Q: The target is ribonuclease VapC from Actinomycetes.

Target sequence: MIYLLDTSGLVRLLRDPKLQSAWHDAIDAGAIASCYVQRTEFLYNARNRREYDEIAEMFSDLYPDAAVPKNAGRWVSAVQHRMAQAGEHRRASAVHLVIAATAAHHGLTVLHDDADYSTVARHASDLNEHNIHDVV

Starting minibinder: PKISRKRFKAMMWYGDMTAGSDDDTDEELASLRELADEYEAYLIRNGKMTDEMRELIEFFRQALRERKEAKNQ

Folding the sequences together gives this model.
Amino acid sequence: MIYLLDTSGLVRLLRDPKLQSAWHDAIDAGAIASCYVQRTEFLYNARNRREYDEIAEMFSDLYPDAAVPKNAGRWVSAVQHRMAQAGEHRRASAVHLVIAATAAHHGLTVLHDDADYSTVARHASDLNEHNIHDVV
Amino acid sequence: PKISRKRFKAMMWYGDMTAGSDDDTDEELASLRELADEYEAYLIRNGKMTDEMRELIEFFRQALRERKEAKNQ
């Protein structure tokens, strides 16, 4: 695993055929993980049981699990506090910070289309982030 | 094209879930139509077309036509 998926990145993969093609090999190799917080956020959008089961199957098949660390709250609180000292704590939601904590813990790079992750990374030297449009 | 059946199906489902979004550009709608055409040709060429996939692709194409018509008014 190399990357941890944010919902903003997933939306791009699902709407943009060029990005889907560009990231195909990484997805096929299991290099892009997901954590349960992001999956729960996205699964909320399922309109019925059939869609819920199909979206859950998509995550199970394409995006291997990265466990949210039991000490994520300590990392989240420390980073949010540093952001508040710079007047920027409103730039990251709780979900952003938990995803970032999970990525930092596993040495994964957050894969996103949300500039708020670059804001978080300015306050977390152990966090790497990558905009999905910058194709590798 | 580099696309698997599972990823194509996921794109079709998400396109249906977000049909009518104001964020669709002419370029994105054209790219989605082209993707559906390429994948249909792939399925036919490789003998992998099913009635379920044919219905899904046609449903997706109809949704794209409706989104394009709304933008051109």

A: All the structures and outcomes that follow are computed predictions, with no experiment behind them.

Q: In the first round, how does D16I + T18H in the binder affect binding?

A: Predicted binding suffers. In binder helix 1, D16 forms a salt bridge with target R47, though it lies near the like-charged target E51, and T18 hydrogen-bonds to target R15. The variant has no reliable placement on the target, and the two edits cannot be judged separately. The start remains the running best.

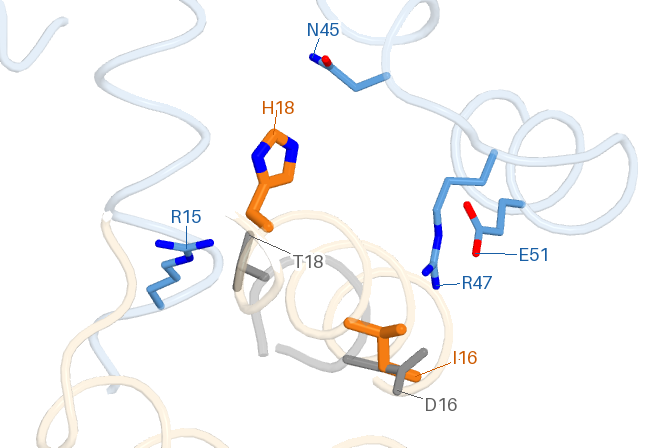
D16I + T18H near target R15, N45, R47 and E51, with old side chains gray, new ones orange and target residues blue. In every panel, a dashed line is a polar contact in that particular model; the description keeps to bonds found in a majority of the models.

Q: Could D16E + L32P cost the binder some of its grip?

A: Yes, the modelled grip loosens. Binder position 16 keeps its charge, while L32, which rests against target P17, becomes a proline within helix 2. Proline tends to break helices, making it a plausible cause, but the edits come together and the new contacts are uncertain.

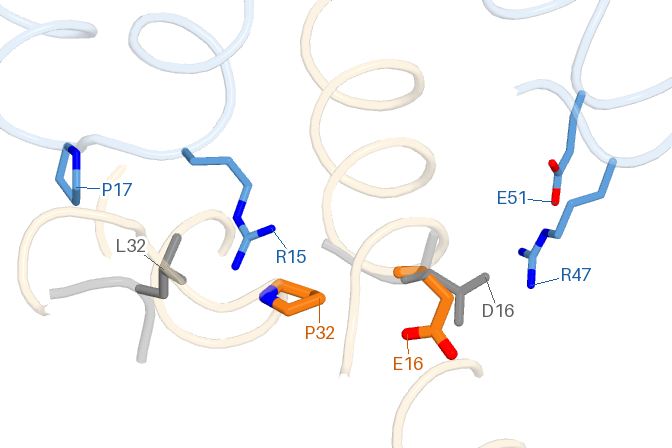
D16E + L32P with target R15, P17, R47 and E51.

Q: Briefly, what does M11Y + L32D do to binding?

A: It is predicted to impair it. Binder M11 nestles against target L14, P17 and Q20, and binder L32 also meets that proline. A charged aspartate may suit this largely nonpolar patch poorly, though there is no dependable bound structure to check, and neither edit is isolated.

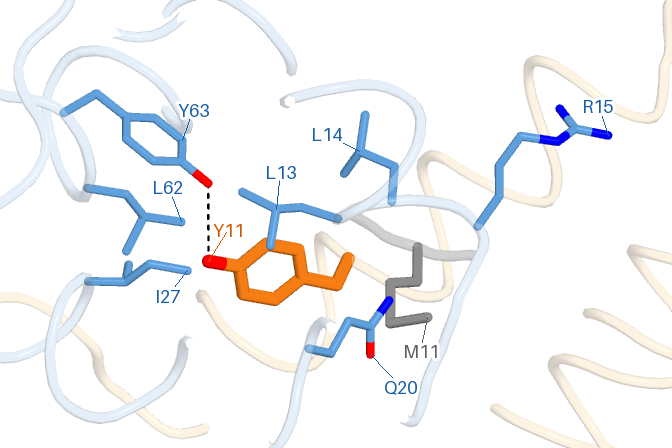
M11Y among target L13, L14, R15 and Q20.

Q: Would R67Y tighten or loosen the grip?

A: Loosen it, by the prediction. R67, in binder helix 3, sits near target R15, so removing its positive charge might seem to relieve a repulsion. The variant cannot be placed with confidence, and the contacts do not explain the result.

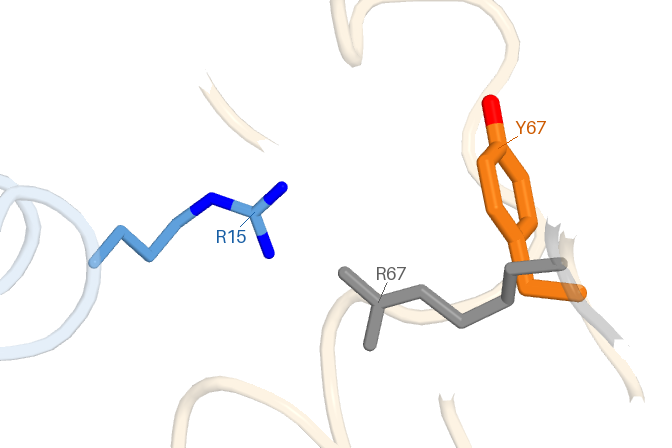
R67Y laid onto the earlier design's pose, beside target R15.

Q: Does K2R + K6R make this a weaker binder?

A: Yes, it is expected to be weaker. Binder K2, in the opening loop, touches target H24 and pairs with target D25, while K6 in helix 1 pairs with target D61. Arginine preserves both charges, so side-chain shape may matter at one site or both, but where the arginines settle is unclear.

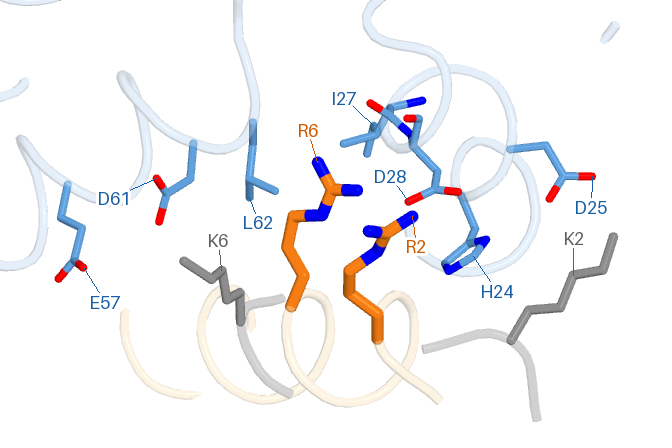
K2R + K6R laid onto the earlier design's pose, near target H24, D25 and D61.

Q: How would you characterise the effect of D24E?

A: Unfavourable: computed binding suffers. D24, in the loop after binder helix 1, makes a salt bridge with target R15. Glutamate offers the same charge with a longer reach, yet yields no trustworthy pose. A negative charge here is apparently not enough.

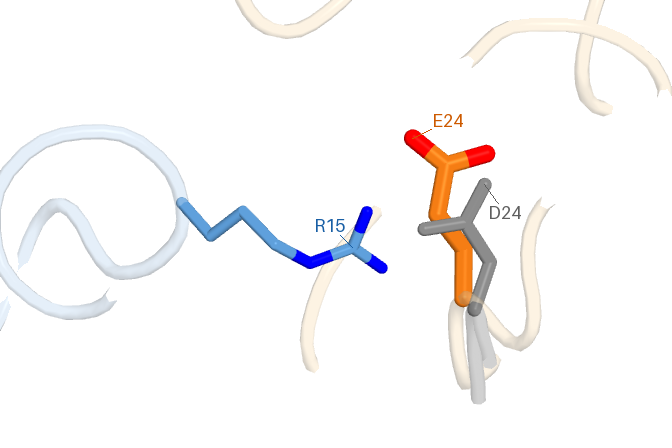
D24E beside target R15.

Q: Could L32V + E52Q cost some grip?

A: Yes, the predicted grip loosens, and the binder's position becomes uncertain. Valine is shorter than leucine and less suited to a helix, so it may cover target P17 less well. Binder E52, in helix 3, has no consistent target contact, but its edit could contribute too. The start is still the running best.

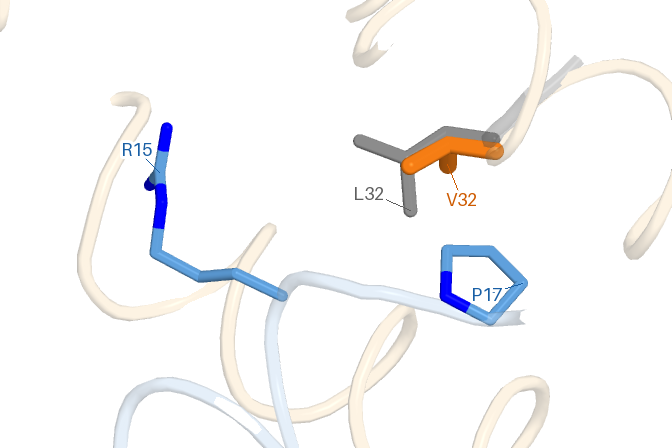
L32V laid onto the earlier design's pose, with target R15 and P17.

Q: In short, what does D24I do to binding?

A: It greatly improves predicted binding. The binder's loop trades its salt bridge with target R15 for isoleucine packing against the same residue. Elsewhere, binder Y14 gains a hydrogen bond to that arginine as T18 loses one, and binder R67 no longer lies near its charge. Binder R7 also gains a hydrogen bond to target Y63.

Arginine has a hydrocarbon stem and a flat face as well as a charge, and covering them may serve this loop better than either acid does. D24I is carried forward in the running best.

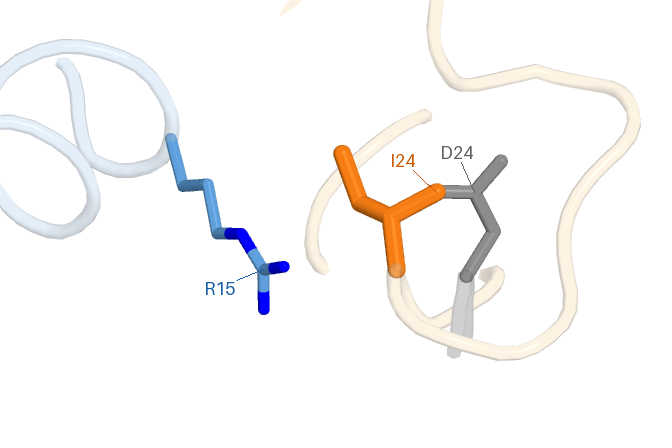
D24I beside target R15, with the old binder laid onto the new pose.

Q: Would K6M + D23Q tighten or loosen that design's grip?

A: Loosen it sharply, in the model. Binder K6 lies against target D61, and the backbone of loop residue D23 hydrogen-bonds to target R15. Methionine removes a positive charge beside an acid, and glutamine might reshape the loop. With no credible pose, both explanations are conjecture. Neither edit is kept.

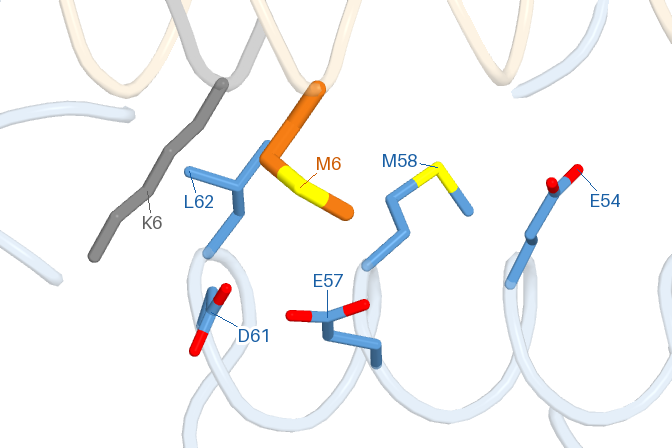
K6M near target E57, M58, D61 and L62.

Q: Is the binder weaker with R7V + F59R?

A: No, it is predicted to be much stronger. In binder helix 1, R7 contacts target L13, Q20 and I27, with hydrogen bonds to the target's L13 backbone and Y63. Valine gives these up and sits against target Q20 and L62, while binder I3 picks up target P17. In binder helix 3, F59 only grazes target R50, whereas arginine lies against it, despite their like charges, and forms a salt bridge with target E54.

Compact nonpolar packing, the new charge pair or both could account for the gain. Both edits join the running best.

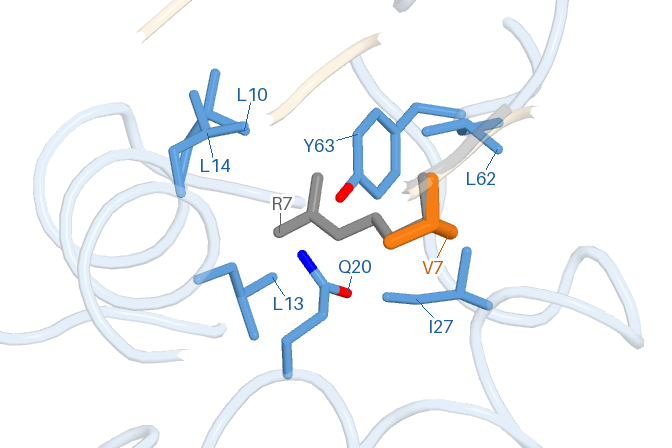
R7V among target L13, Q20, I27, L62 and Y63.

Q: What is the effect of A10Q on binding?

A: Unfavourable: modelled binding suffers. A10, in binder helix 1, rests on target M58. Glutamine keeps that contact, reaches target I55 and hydrogen-bonds to the backbone of target E54, while binder K6 gains a salt bridge with target E57. The added contacts do not explain the decline; fitting a larger polar group into a nonpolar spot may cost more than they return. Alanine stays.

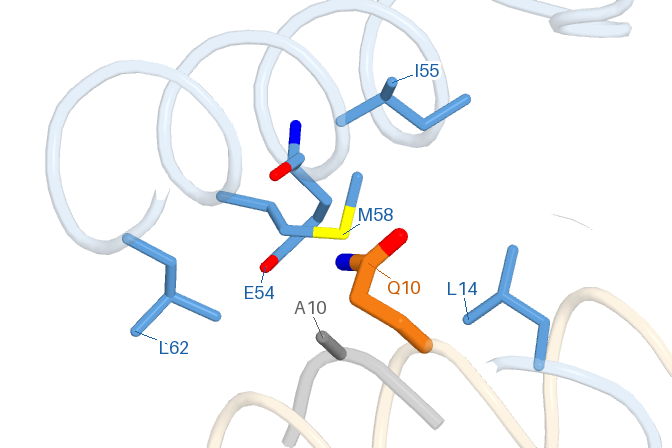
A10Q with target E54, I55 and M58.

Q: Could M11Y alone cost the running best some grip?

A: No, the expected grip stays about the same. Like methionine, tyrosine meets target L14, P17 and Q20. It adds a hydrogen bond to the backbone of target L13, but binder I3 loses touch with target P17 and Q20, perhaps cancelling the benefit. This points toward L32D as the trouble in round three, although the surrounding design differs. M11 is retained.

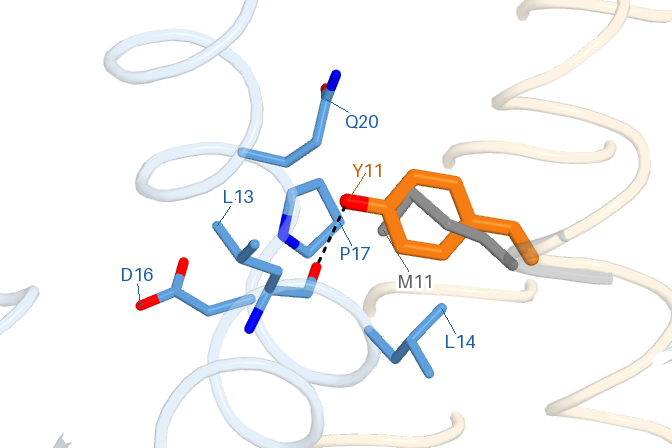
M11Y with target L13, L14, P17 and Q20.

Q: Briefly, A10L + R59M and binding?

A: The pair impairs it in the prediction. Leucine still touches target M58, as alanine does, but methionine at binder position 59 loses both the salt bridge with target E54 and the packing against target R50. That loss, extra bulk at position 10 or both may be responsible. The running best is unchanged.

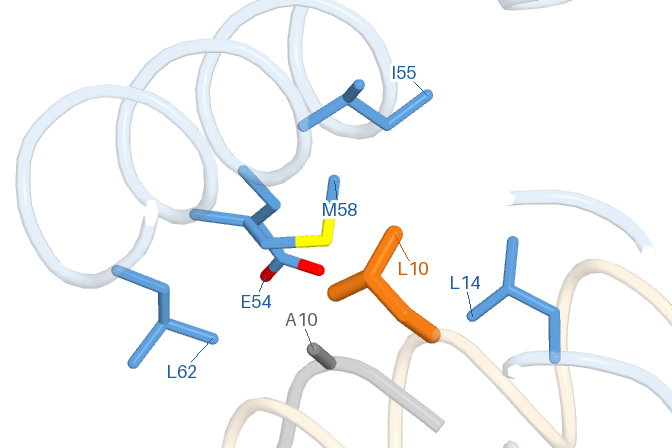
A10L near target L14, I55, M58 and L62.

Q: Would E28S tighten or loosen the grip?

A: The computed grip loosens. E28, in binder helix 2, forms salt bridges with target R12 and R15 and lies along the latter. Serine only brushes target R15, and binder I3 loses its contact with target P17. Serine seems to lack the charge and reach these arginines call for, so E28 stays.

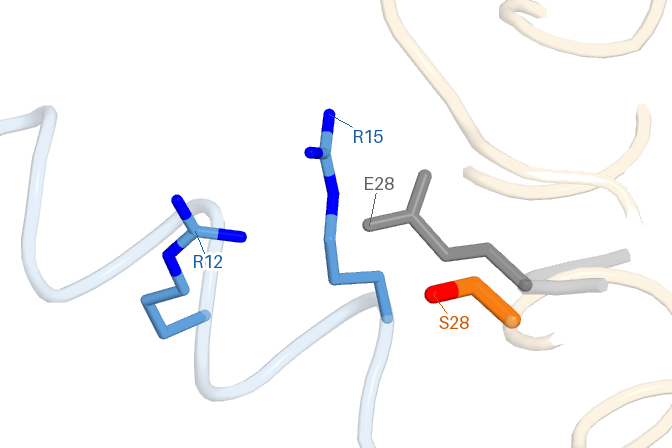
E28S facing target R12 and R15.

Q: Does D16I on its own weaken the binder?

A: No, it is predicted to bind more strongly. In the running best, binder D16 has a salt bridge with target R50 and a backbone hydrogen bond to target R47. Isoleucine keeps only the backbone bond, but its helix 1 neighbours gain contacts: K9 pairs with target E54, W13 meets target R50, and M17 meets target F42.

The helix may seat better without an acid near target E51. The same edit accompanies a decline in round one, which could reflect T18H or the different background. D16I is carried forward.

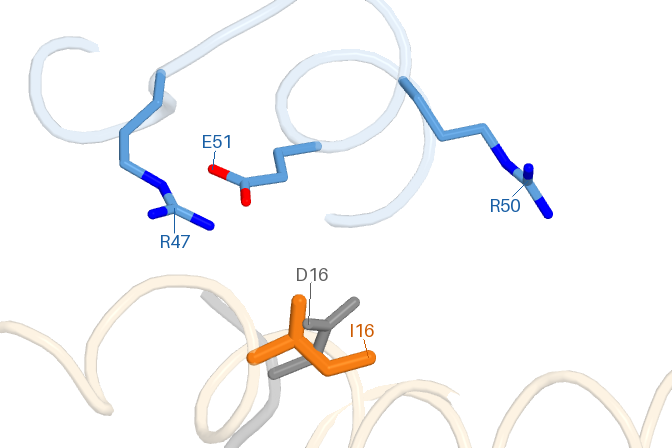
D16I with target R47, R50 and E51.

Q: How would you characterise R59E?

A: Neutral: predicted binding is essentially unaltered. In the current running best, binder R59 lies near the like-charged target R50 and no longer pairs with target E54. Glutamate turns that repulsion into a salt bridge, but binder K2 loses its backbone hydrogen bond to target S21, and binder K9 its salt bridge with target E57. These changes may offset each other, and R59 stays.

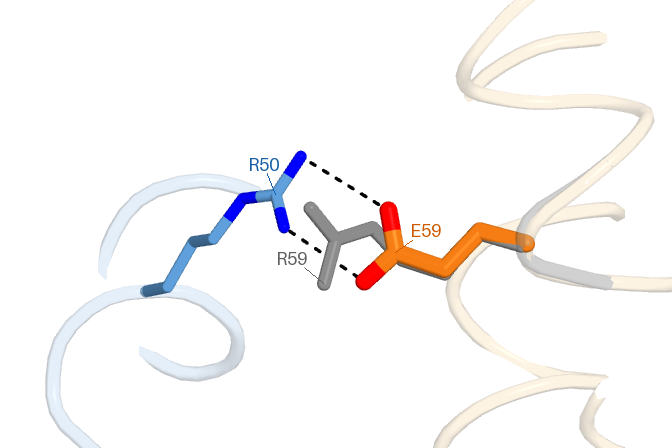
R59E beside target R50.

Q: Which design comes out best overall?

A: The one carrying R7V + D16I + D24I + F59R. It has a confidently modelled interface and is predicted to bind far better than the start.

Its sequence: PKISRKVFKAMMWYGIMTAGSDDITDEELASLRELADEYEAYLIRNGKMTDEMRELIERFRQALRERKEAKNQ

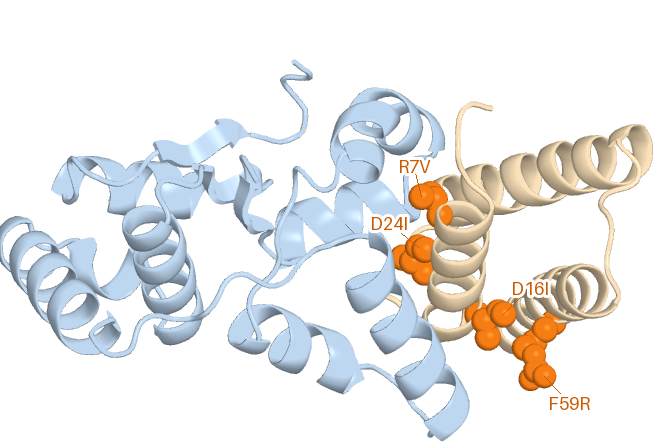
The whole final complex, with the target pale blue, the binder pale orange and side chains that differ from the start as orange spheres.

Q: What does this target want from a binder?

A: The predictions favor a first helix with a largely nonpolar face. Small side chains appear to suit binder positions 7 and 10, against target L62 and M58, while methionine or tyrosine at 11 covers target L14, P17 and Q20. Binder W13, Y14 and M17 supply broad packing, though no round varies them, and isoleucine is preferred to aspartate at 16 in the improved design. Binder lysines 2, 6 and 9 pair with the target's acids along the edge.

Around target R15, the predictions favor mixed chemistry from the binder: isoleucine at 24 for packing, glutamate at 28 to reach target R12 as well, and hydrogen bonds from Y14 and the D23 backbone. Binder position 59 accepts arginine or glutamate about equally.

In the binder, they disfavor an acid at 24, glutamine at 10, serine at 28 and tyrosine at 67. They also lean toward keeping K6 and L32, though every replacement of those comes paired with another edit.